# A nanobody against YgiN, mutation by mutation

A helical phenylalanine stands out at this site on quinol monooxygenase YgiN from Acidobacteriaceae, amid small alanines, charged side chains and the aliphatic residues of a strand. The binder is a 112-residue nanobody. All structures and outcomes here are computed predictions, untested by experiment.

Target sequence: MAEVRVIARAVAREDKADELKALLSGLVVPTRAEAGCVYDDLFESNLPGIFVFNELWQSQAHLDAHAASSHFKQIFGKADQILAEPLEVNLLTAVG

Starting nanobody: EVQLVESGGGLVQAGGSLRLSCVASGIIKGLNLMAWYRQPPGNERDWVATIISDPPRSADSVKGRFTVSRDNAKNTLYLQMNSLEPEDTATYYCWDIIRQIWGQGTLVTVSS

The predicted pose of the binder on its target:
């Protein structure tokens, strides 16, 4: 079973960093409760308004279900409206 | 495993309208985090619109003229382009955000 490693980067619009932080923080507990979520951690960058999720999912199908979930759509639907740039998502393969 | 195929590009006169389609194939549970990008000749790819939220977000350069939508029953993403200008000439790509997959692109040429 191929695990899926994800880094997602969200950048807040001007003066929206605190609002974005609050919204994204609301995703952490529900996401960790999803089937197939190995971990989901939210970090704040030292650069203003930049937030990063570090995630591991047991499979692509689990990540797909996460993206389709009502809690993701509800919360991230609001967060997306206050981003300065499109959500950046990278799928990772370990090299070290 | 998942493939994205754009269609609907072509030659259109300025002021005209065109609708692009992006059909997803393979084992898929819907098109939930999707975007349109475009690459003008000799330039880098530019963001056009993202459909994650309702309403979707669009770049300022196309706001009011371009509308993104999807039909989950057909696993298809759409870009409705109205009031086209020569500056809209580009190859248009759909992008699956969480799967990190680009389509092959469809060329739109807007003549004056």
């Amino acid at each position: 079973m191929a695990e899926v490693r994800v880094i997602a980067r969200a950048v807040a619009r001007e003066d929206k960093a605190d609002e974005l932080k609050a919204l994204l923080s609301g995703l952490v507990v529900p996401t960790r409760a999803e089937a197939g979520c190995v971990y989901d951690d939210l970090f704040e960058s030292n650069l203003p308004g930049i937030f990063v999720f570090n995630e591991l999912w047991q499979s692509q199908a689990h990540l797909d279900a996460h993206a389709a979930s009502s809690h993701f759509k509800q919360i991230f639907g609001k967060a997306d409206q206050i981003l300065a740039e499109p959500l950046e998502v990278n799928l990772l393969t370990a090299v070290g | 495993e998942v493939q994205l195929v754009e269609s609907g590009g072509g030659l259109v006169q300025a002021g005209g309208s065109l609708r692009l389609s992006c059909v997803a194939s393979g084992i898929i549970k819907g098109l939930n985090l999707m975007a349109w990008y475009r690459q003008p000749p000799g330039n880098e790819r530019d963001w056009v619109a993202t459909i994650i939220s309702d309403p979707p977000r669009s770049a300022d350069s196309v706001k009011g003229r371009f509308t993104v939508s999807r039909d989950n029953a057909k696993n298809t993403l759409y870009l409705q382009m109205n009031s086209l200008e020569p500056e809209d000439t580009a190859t248009y790509y759909c992008w699956d955000i969480i799967r990190q997959i680009w389509g092959q692109g469809t060329l739109v040429t807007v003549s004056s």

Numbering is sequential along each chain and follows no antibody scheme. At the start, the nanobody's CDR1 loop meets that phenylalanine, target Phe72, along with Ala67, Ala68 and Lys73. CDR2 lies against target Phe76, Asp80 and Gln81, while CDR3 reaches from target Leu63 and Asp64 to Val89 and Leu91. Each round mutates the reference, meaning the best nanobody so far, and is judged against it.

## Round 1: R99G

What happens when CDR3 trades Arg99 for glycine?

Result: R99G is computed to be strongly unfavorable. Arg99 forms a salt bridge with target Asp64, whereas the variant has no reliable pose. Losing the charge pair and loosening the loop may both contribute.

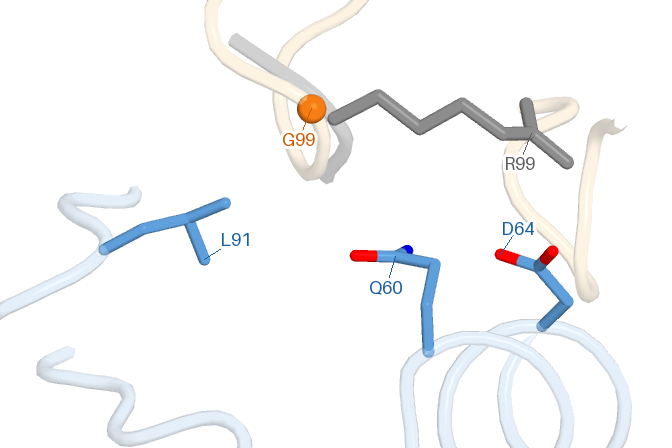
R99G overlaid on the earlier pose near target Asp64, with the old side chain gray, the new residue orange and target residues blue. Only one of the repeated predictions is pictured each time, with dashes for its possible hydrogen bonds; the discussion ignores those that don't recur across predictions.

## Round 2: T50F+S53G

How does CDR2 respond to one larger residue and one smaller?

Result: T50F+S53G is computed to be unfavorable. Thr50 only grazes target Pro86, as Ser53 does target Gly77. The variant cannot be placed with confidence, and such faint contacts do not explain why.

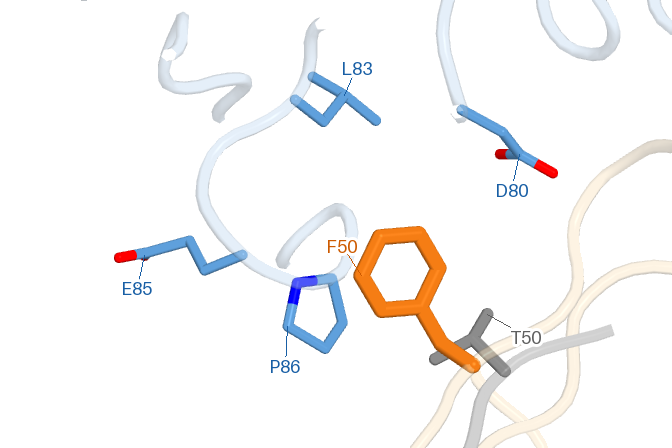
T50F beside target Asp80, Leu83, Glu85 and Pro86.

## Round 3: N32W+I98L

What do tryptophan in CDR1 and leucine in CDR3 bring?

Result: The computed effect of N32W+I98L is unfavorable. Asn32 hydrogen-bonds to target Lys73 and rests on Ala67 and Ala68, while Ile98 meets target Leu63 and Ala67. No dependable pose emerges, possibly because tryptophan crowds the helical surface, though either mutation could be responsible.

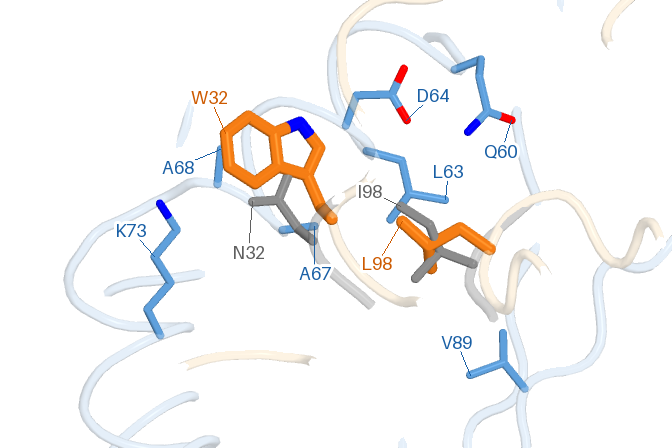
N32W+I98L among target Leu63, Ala67, Ala68 and Lys73.

## Round 4: S53L

Does leucine suit CDR2 position 53?

Result: S53L is computed to be unfavorable. Serine lightly touches target Gly77, and with leucine the docking becomes uncertain. There may be little room for bulk so close to the helix.

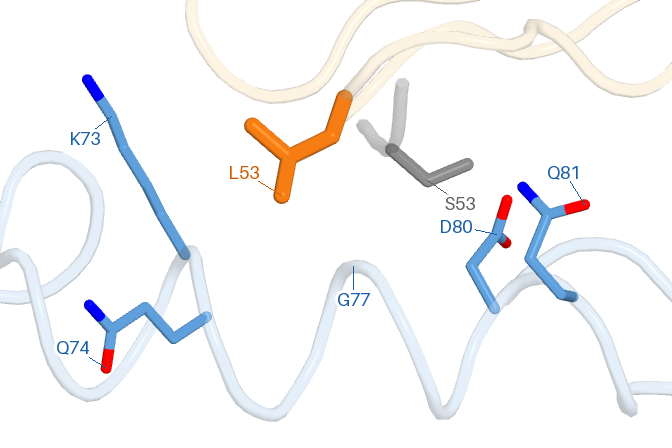
S53L near target Lys73, Gly77 and Asp80.

## Round 5: S53G+R57E

What follows from a glycine and a charge reversal in CDR2?

Result: For S53G+R57E, the computed outcome is strongly unfavorable. Arg57 makes a salt bridge with target Asp80, hydrogen-bonds to the backbone of Asp80 and Leu83, and leans on Gln81. The variant finds no convincing pose, plausibly because glutamate repels Asp80 and cannot donate those bonds.

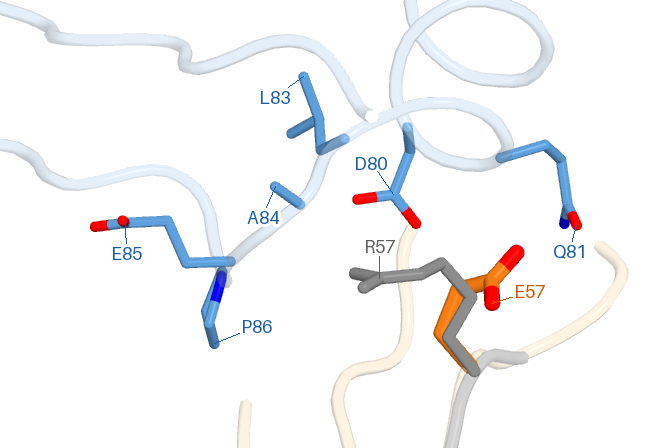
R57E overlaid on the earlier pose near target Asp80, Gln81 and Leu83.

## Round 6: T50M+R57Y

How do methionine and tyrosine fare in CDR2?

Result: T50M+R57Y is computed to be highly unfavorable. It replaces Thr50, at the fringe of target Pro86, and removes the charge that pairs with target Asp80. Placement is unreliable, and either newcomer might fit poorly.

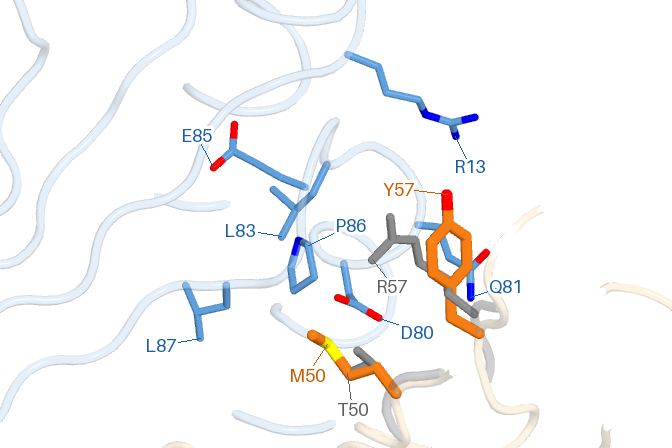
T50M+R57Y overlaid on the earlier pose near target Arg13, Asp80 and Pro86.

## Round 7: S53G+I98F

What if glycine in CDR2 accompanies an aromatic ring in CDR3?

Result: S53G+I98F is computed to be favorable and becomes the reference. Phe98 keeps isoleucine's contacts with target Leu63 and Ala67, adds His66, Phe72 and Val89, and hydrogen-bonds through its backbone to target Gln60. Gly53 merely brushes target Lys73 and Gly77. The ring seems to fill a largely nonpolar hollow between helix and strand, although its effect is not isolated.

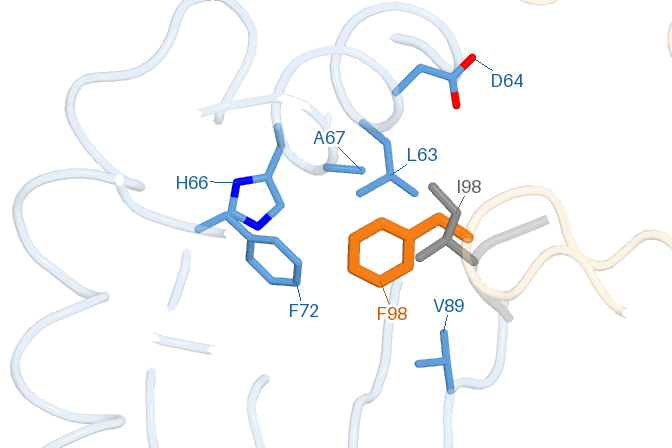
I98F among target Leu63, His66, Ala67, Phe72 and Val89.

## Round 8: L33F

Does phenylalanine suit CDR1 position 33?

Result: Computed to be favorable, L33F joins the reference. Leucine contacts target Ala67 and Phe72, whereas phenylalanine contacts Phe72 and Leu87. The larger ring probably covers more of the hydrophobic surface that runs toward the strand.

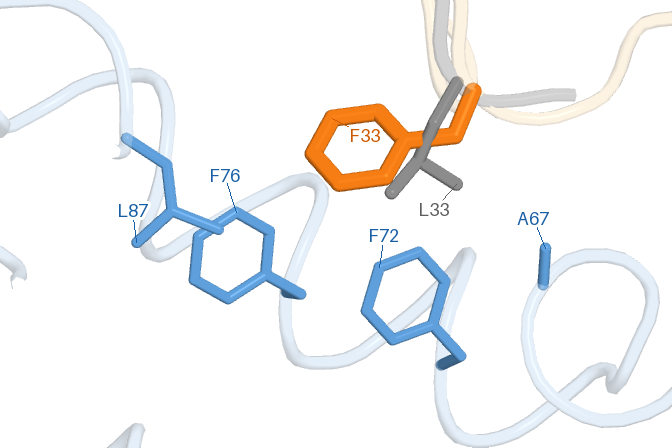
L33F with target Ala67, Phe72, Phe76 and Leu87.

## Round 9: K29Y+R57N

What comes of replacing two positive residues with neutral ones?

Result: K29Y+R57N is computed to be favorable, and both mutations carry forward. In CDR1, Lys29 has no lasting contact, but Tyr29 lies on target Ala61, Asp64 and Ala65. Asn57 gives up the salt bridge with target Asp80 yet still bonds to its backbone and touches Gln81. It also removes a positive charge near target Arg13. Added packing, reduced repulsion or both could explain the gain.

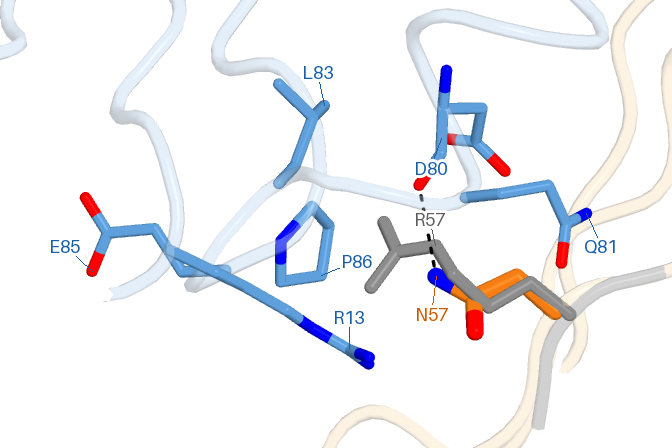
R57N near target Arg13, Asp80 and Gln81.

## Round 10: Y29R+F98S

How do arginine at 29 and serine at 98 compare with the rings?

Result: The computed effect of Y29R+F98S is strongly unfavorable. Tyr29 covers target Ala61, Asp64 and Ala65, and Phe98 occupies the hollow beside target Phe72. Without them no pose is trustworthy, probably because much of that packing disappears.

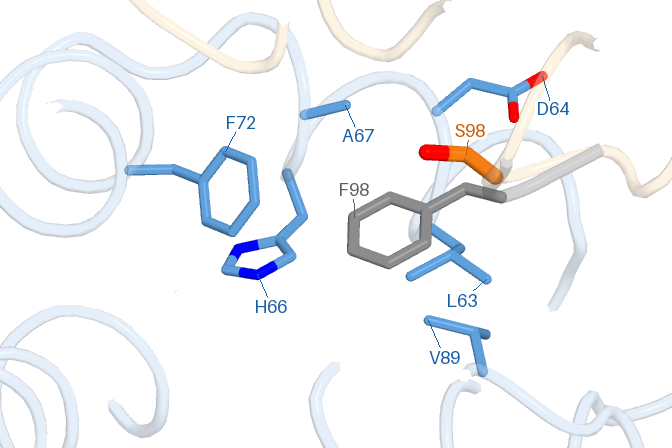
F98S overlaid on the earlier pose among target Leu63, Phe72 and Val89.

## Round 11: F33V+I52T

What do smaller side chains do at positions 33 and 52?

Result: F33V+I52T is computed to be very unfavorable. In the reference, Phe33 reaches target Phe72, Phe76 and Leu87, but valine reaches only Phe72. Ile52 spans target Phe72, Lys73, Phe76, Gly77 and Asp80, while threonine keeps only Phe76 and Asp80. Phe98 also loses target Gln60 and His66. New contacts, Pro55 with target Gln81 and Phe98 with target Leu87, apparently cannot compensate.

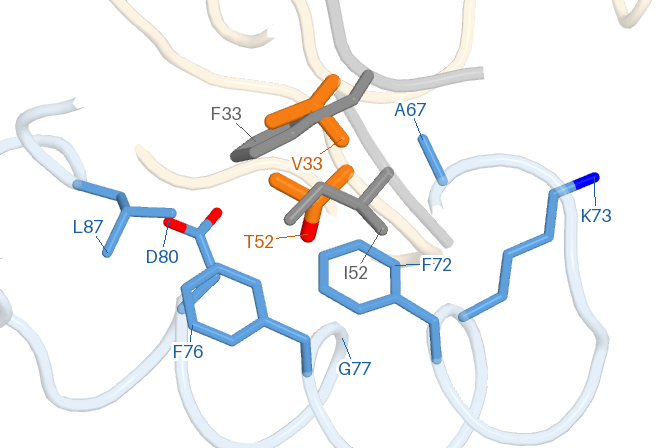
F33V+I52T against target Phe72, Phe76, Asp80 and Leu87.

## Round 12: G53S+I97V

What if serine returns to 53 while CDR3 position 97 shrinks?

Result: G53S+I97V, computed to be favorable, becomes the reference. Where glycine skims the surface, Ser53 rests against target Lys73 and hydrogen-bonds to its backbone. Val97 meets target Val89 as isoleucine does. The new bond is a plausible cause, though valine may contribute.

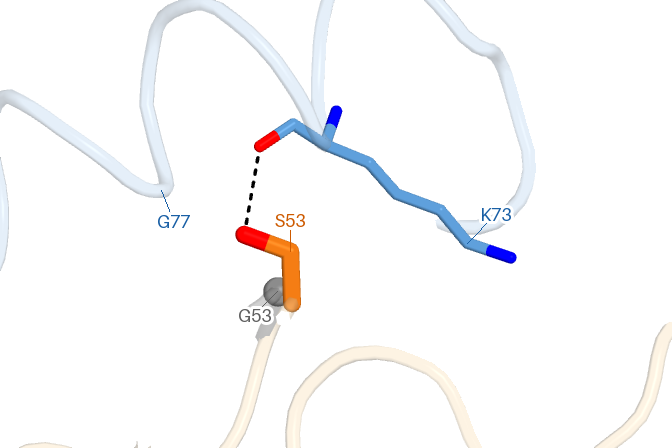
G53S beside target Lys73 and Gly77.

## Round 13: F33N+F98H

Do polar residues suit positions 33 and 98?

Result: F33N+F98H is computed to be strongly unfavorable. Both phenylalanines press on target Phe72 and its hydrophobic neighbors, and the variant has no credible pose. Burying polar groups there probably costs hydration with little in return.

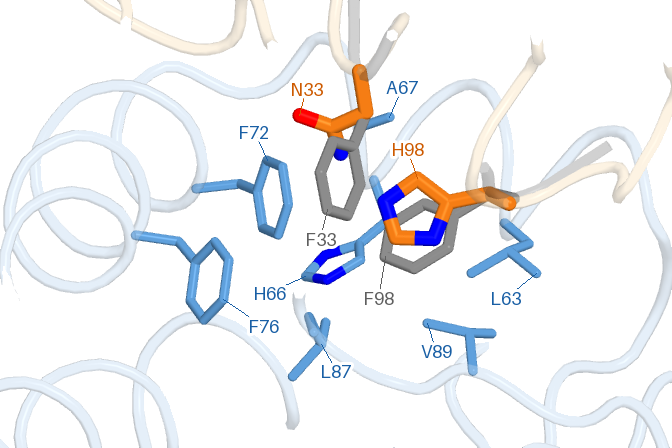
F33N+F98H overlaid on the earlier pose around target Phe72, Leu87 and Val89.

## Round 14: N32Y+F33L

How does CDR1 fare with tyrosine at 32 and leucine back at 33?

Result: For N32Y+F33L, the computed outcome is highly unfavorable. Tyr32 retains the packing on target Ala67, Ala68 and Lys73 but lacks asparagine's hydrogen bond. Leu33 scarcely reaches target Phe72 and Leu87 and misses Phe76. Ile52 also loses target Lys73, and Asn57 loses target Gln81, suggesting a wider loosening.

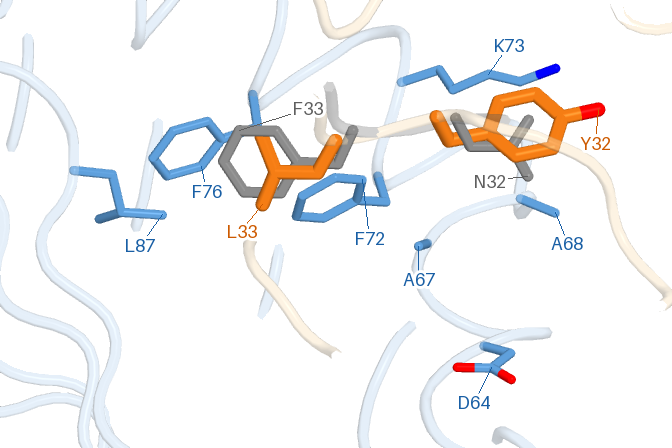
N32Y+F33L near target Ala67, Phe72, Lys73 and Leu87.

## Round 15: Y29P+F98I

What follows from proline at 29 and the original isoleucine at 98?

Result: Y29P+F98I is computed to be very unfavorable. Proline loses tyrosine's hold on target Asp64 and Ala65. Ile98 touches only target Leu63 and Ala67, without the bond to Gln60. Target Val89 gains packing from binder Gln100 but loses it from Val97. Reduced coverage in both loops likely explains the decline.

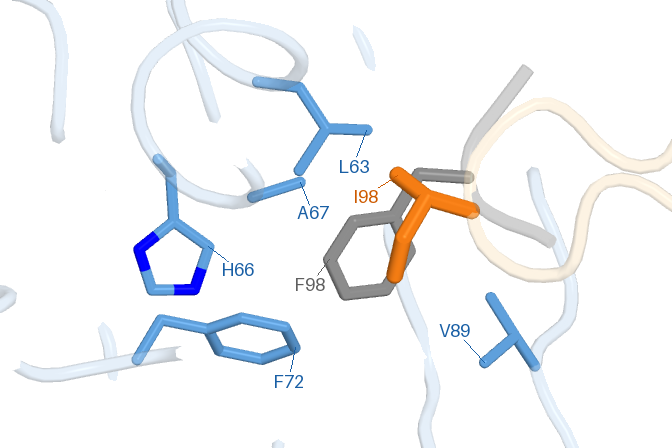
F98I among target Leu63, His66, Ala67, Phe72 and Val89.

## Round 16: N32V+V97I

What do valine at 32 and isoleucine at 97 change?

Result: The computed effect of N32V+V97I is strongly unfavorable. Both positions keep their packing partners, but Val32 lacks the hydrogen bond to target Lys73. Ser53 also loses its bond there, and Phe98 loses target Gln60 and His66, although Tyr29 gains target Ala68. The lost bonds may outweigh that extra contact.

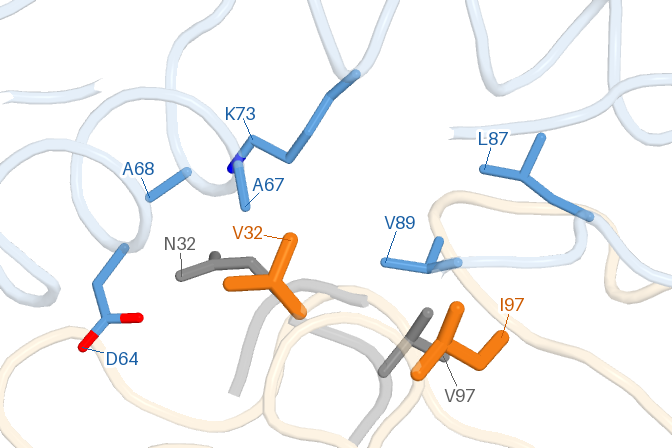
N32V+V97I with target Ala67, Ala68, Lys73 and Val89.

## Round 17: I52K

Does lysine suit CDR2 position 52?

Result: I52K is computed to be highly unfavorable. Isoleucine nestles against target Phe72 and Phe76, whereas lysine leaves the pose unresolved. Its charge is probably unwelcome on that nonpolar patch, especially beside target Lys73.

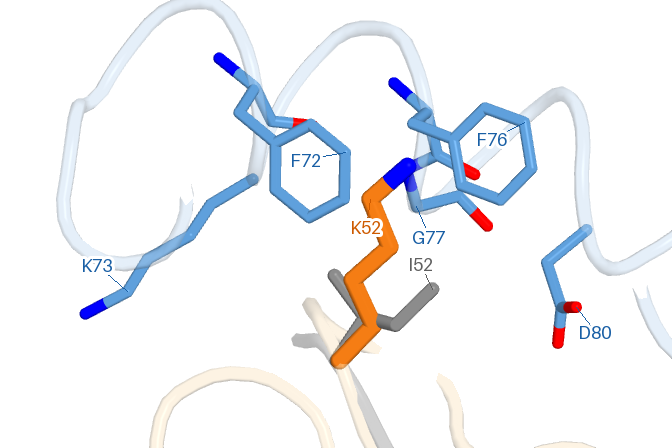
I52K overlaid on the earlier pose near target Phe72, Lys73 and Phe76.

## Round 18: I52L+F98Y

How do two conservative mutations fare together?

Result: I52L+F98Y is computed to be strongly unfavorable. Leu52 keeps target Phe72 and Phe76 but loses Lys73, Gly77 and Asp80, and Asn57 loses target Gln81. Tyr98 preserves all of phenylalanine's contacts. Leucine's different branching may be the cause, though burying tyrosine's hydroxyl could also cost something.

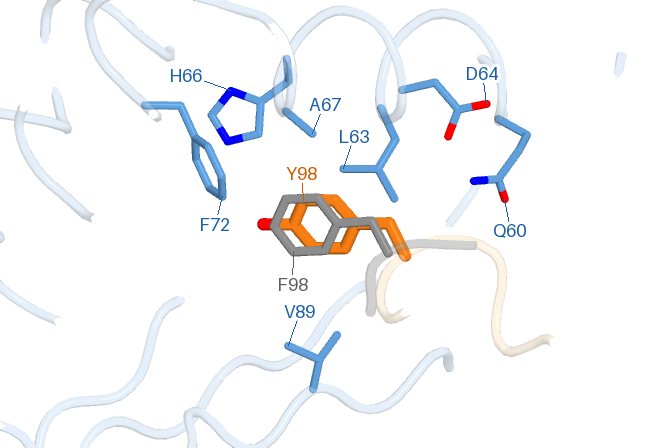
F98Y among target Gln60, Leu63, His66, Phe72 and Val89.

## What the target wants from a binder

The best design is the reference from round 12, carrying K29Y+L33F+R57N+I97V+I98F. It is computed to be far more favorable than the start, with a confidently predicted interface.

Final nanobody: EVQLVESGGGLVQAGGSLRLSCVASGIIYGLNFMAWYRQPPGNERDWVATIISDPPNSADSVKGRFTVSRDNAKNTLYLQMNSLEPEDTATYYCWDVFRQIWGQGTLVTVSS

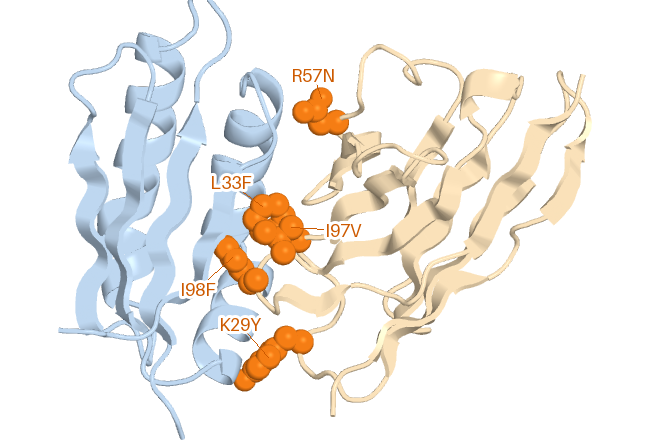
The final complex, with the target pale blue, the binder pale orange and side chains that differ from the start as orange spheres.

The predictions favor a hydrophobic core around target Phe72, built from binder Phe33, Ile52 and Phe98. Single mutations support phenylalanine over leucine at 33 and isoleucine over lysine at 52, while the case for Phe98 rests on paired mutations. Nearby, Tyr29 covers target Asp64 and Ala65, and Val97 meets target Val89.

Around that core, they favor compact hydrogen-bonding residues: Asn32 and Ser53 at target Lys73, and Asn57 at the backbone of target Asp80. Arg99 supplies a positive partner for target Asp64. Binder Trp47, Pro55 and Gln100 also make contacts but are never varied.

The predictions argue against small or polar residues in the core, a positive charge at 52, bulk at 53, an acid facing target Asp80, and removing Arg99. Even conservative swaps in the core deserve caution, since shape appears to matter alongside hydrophobicity.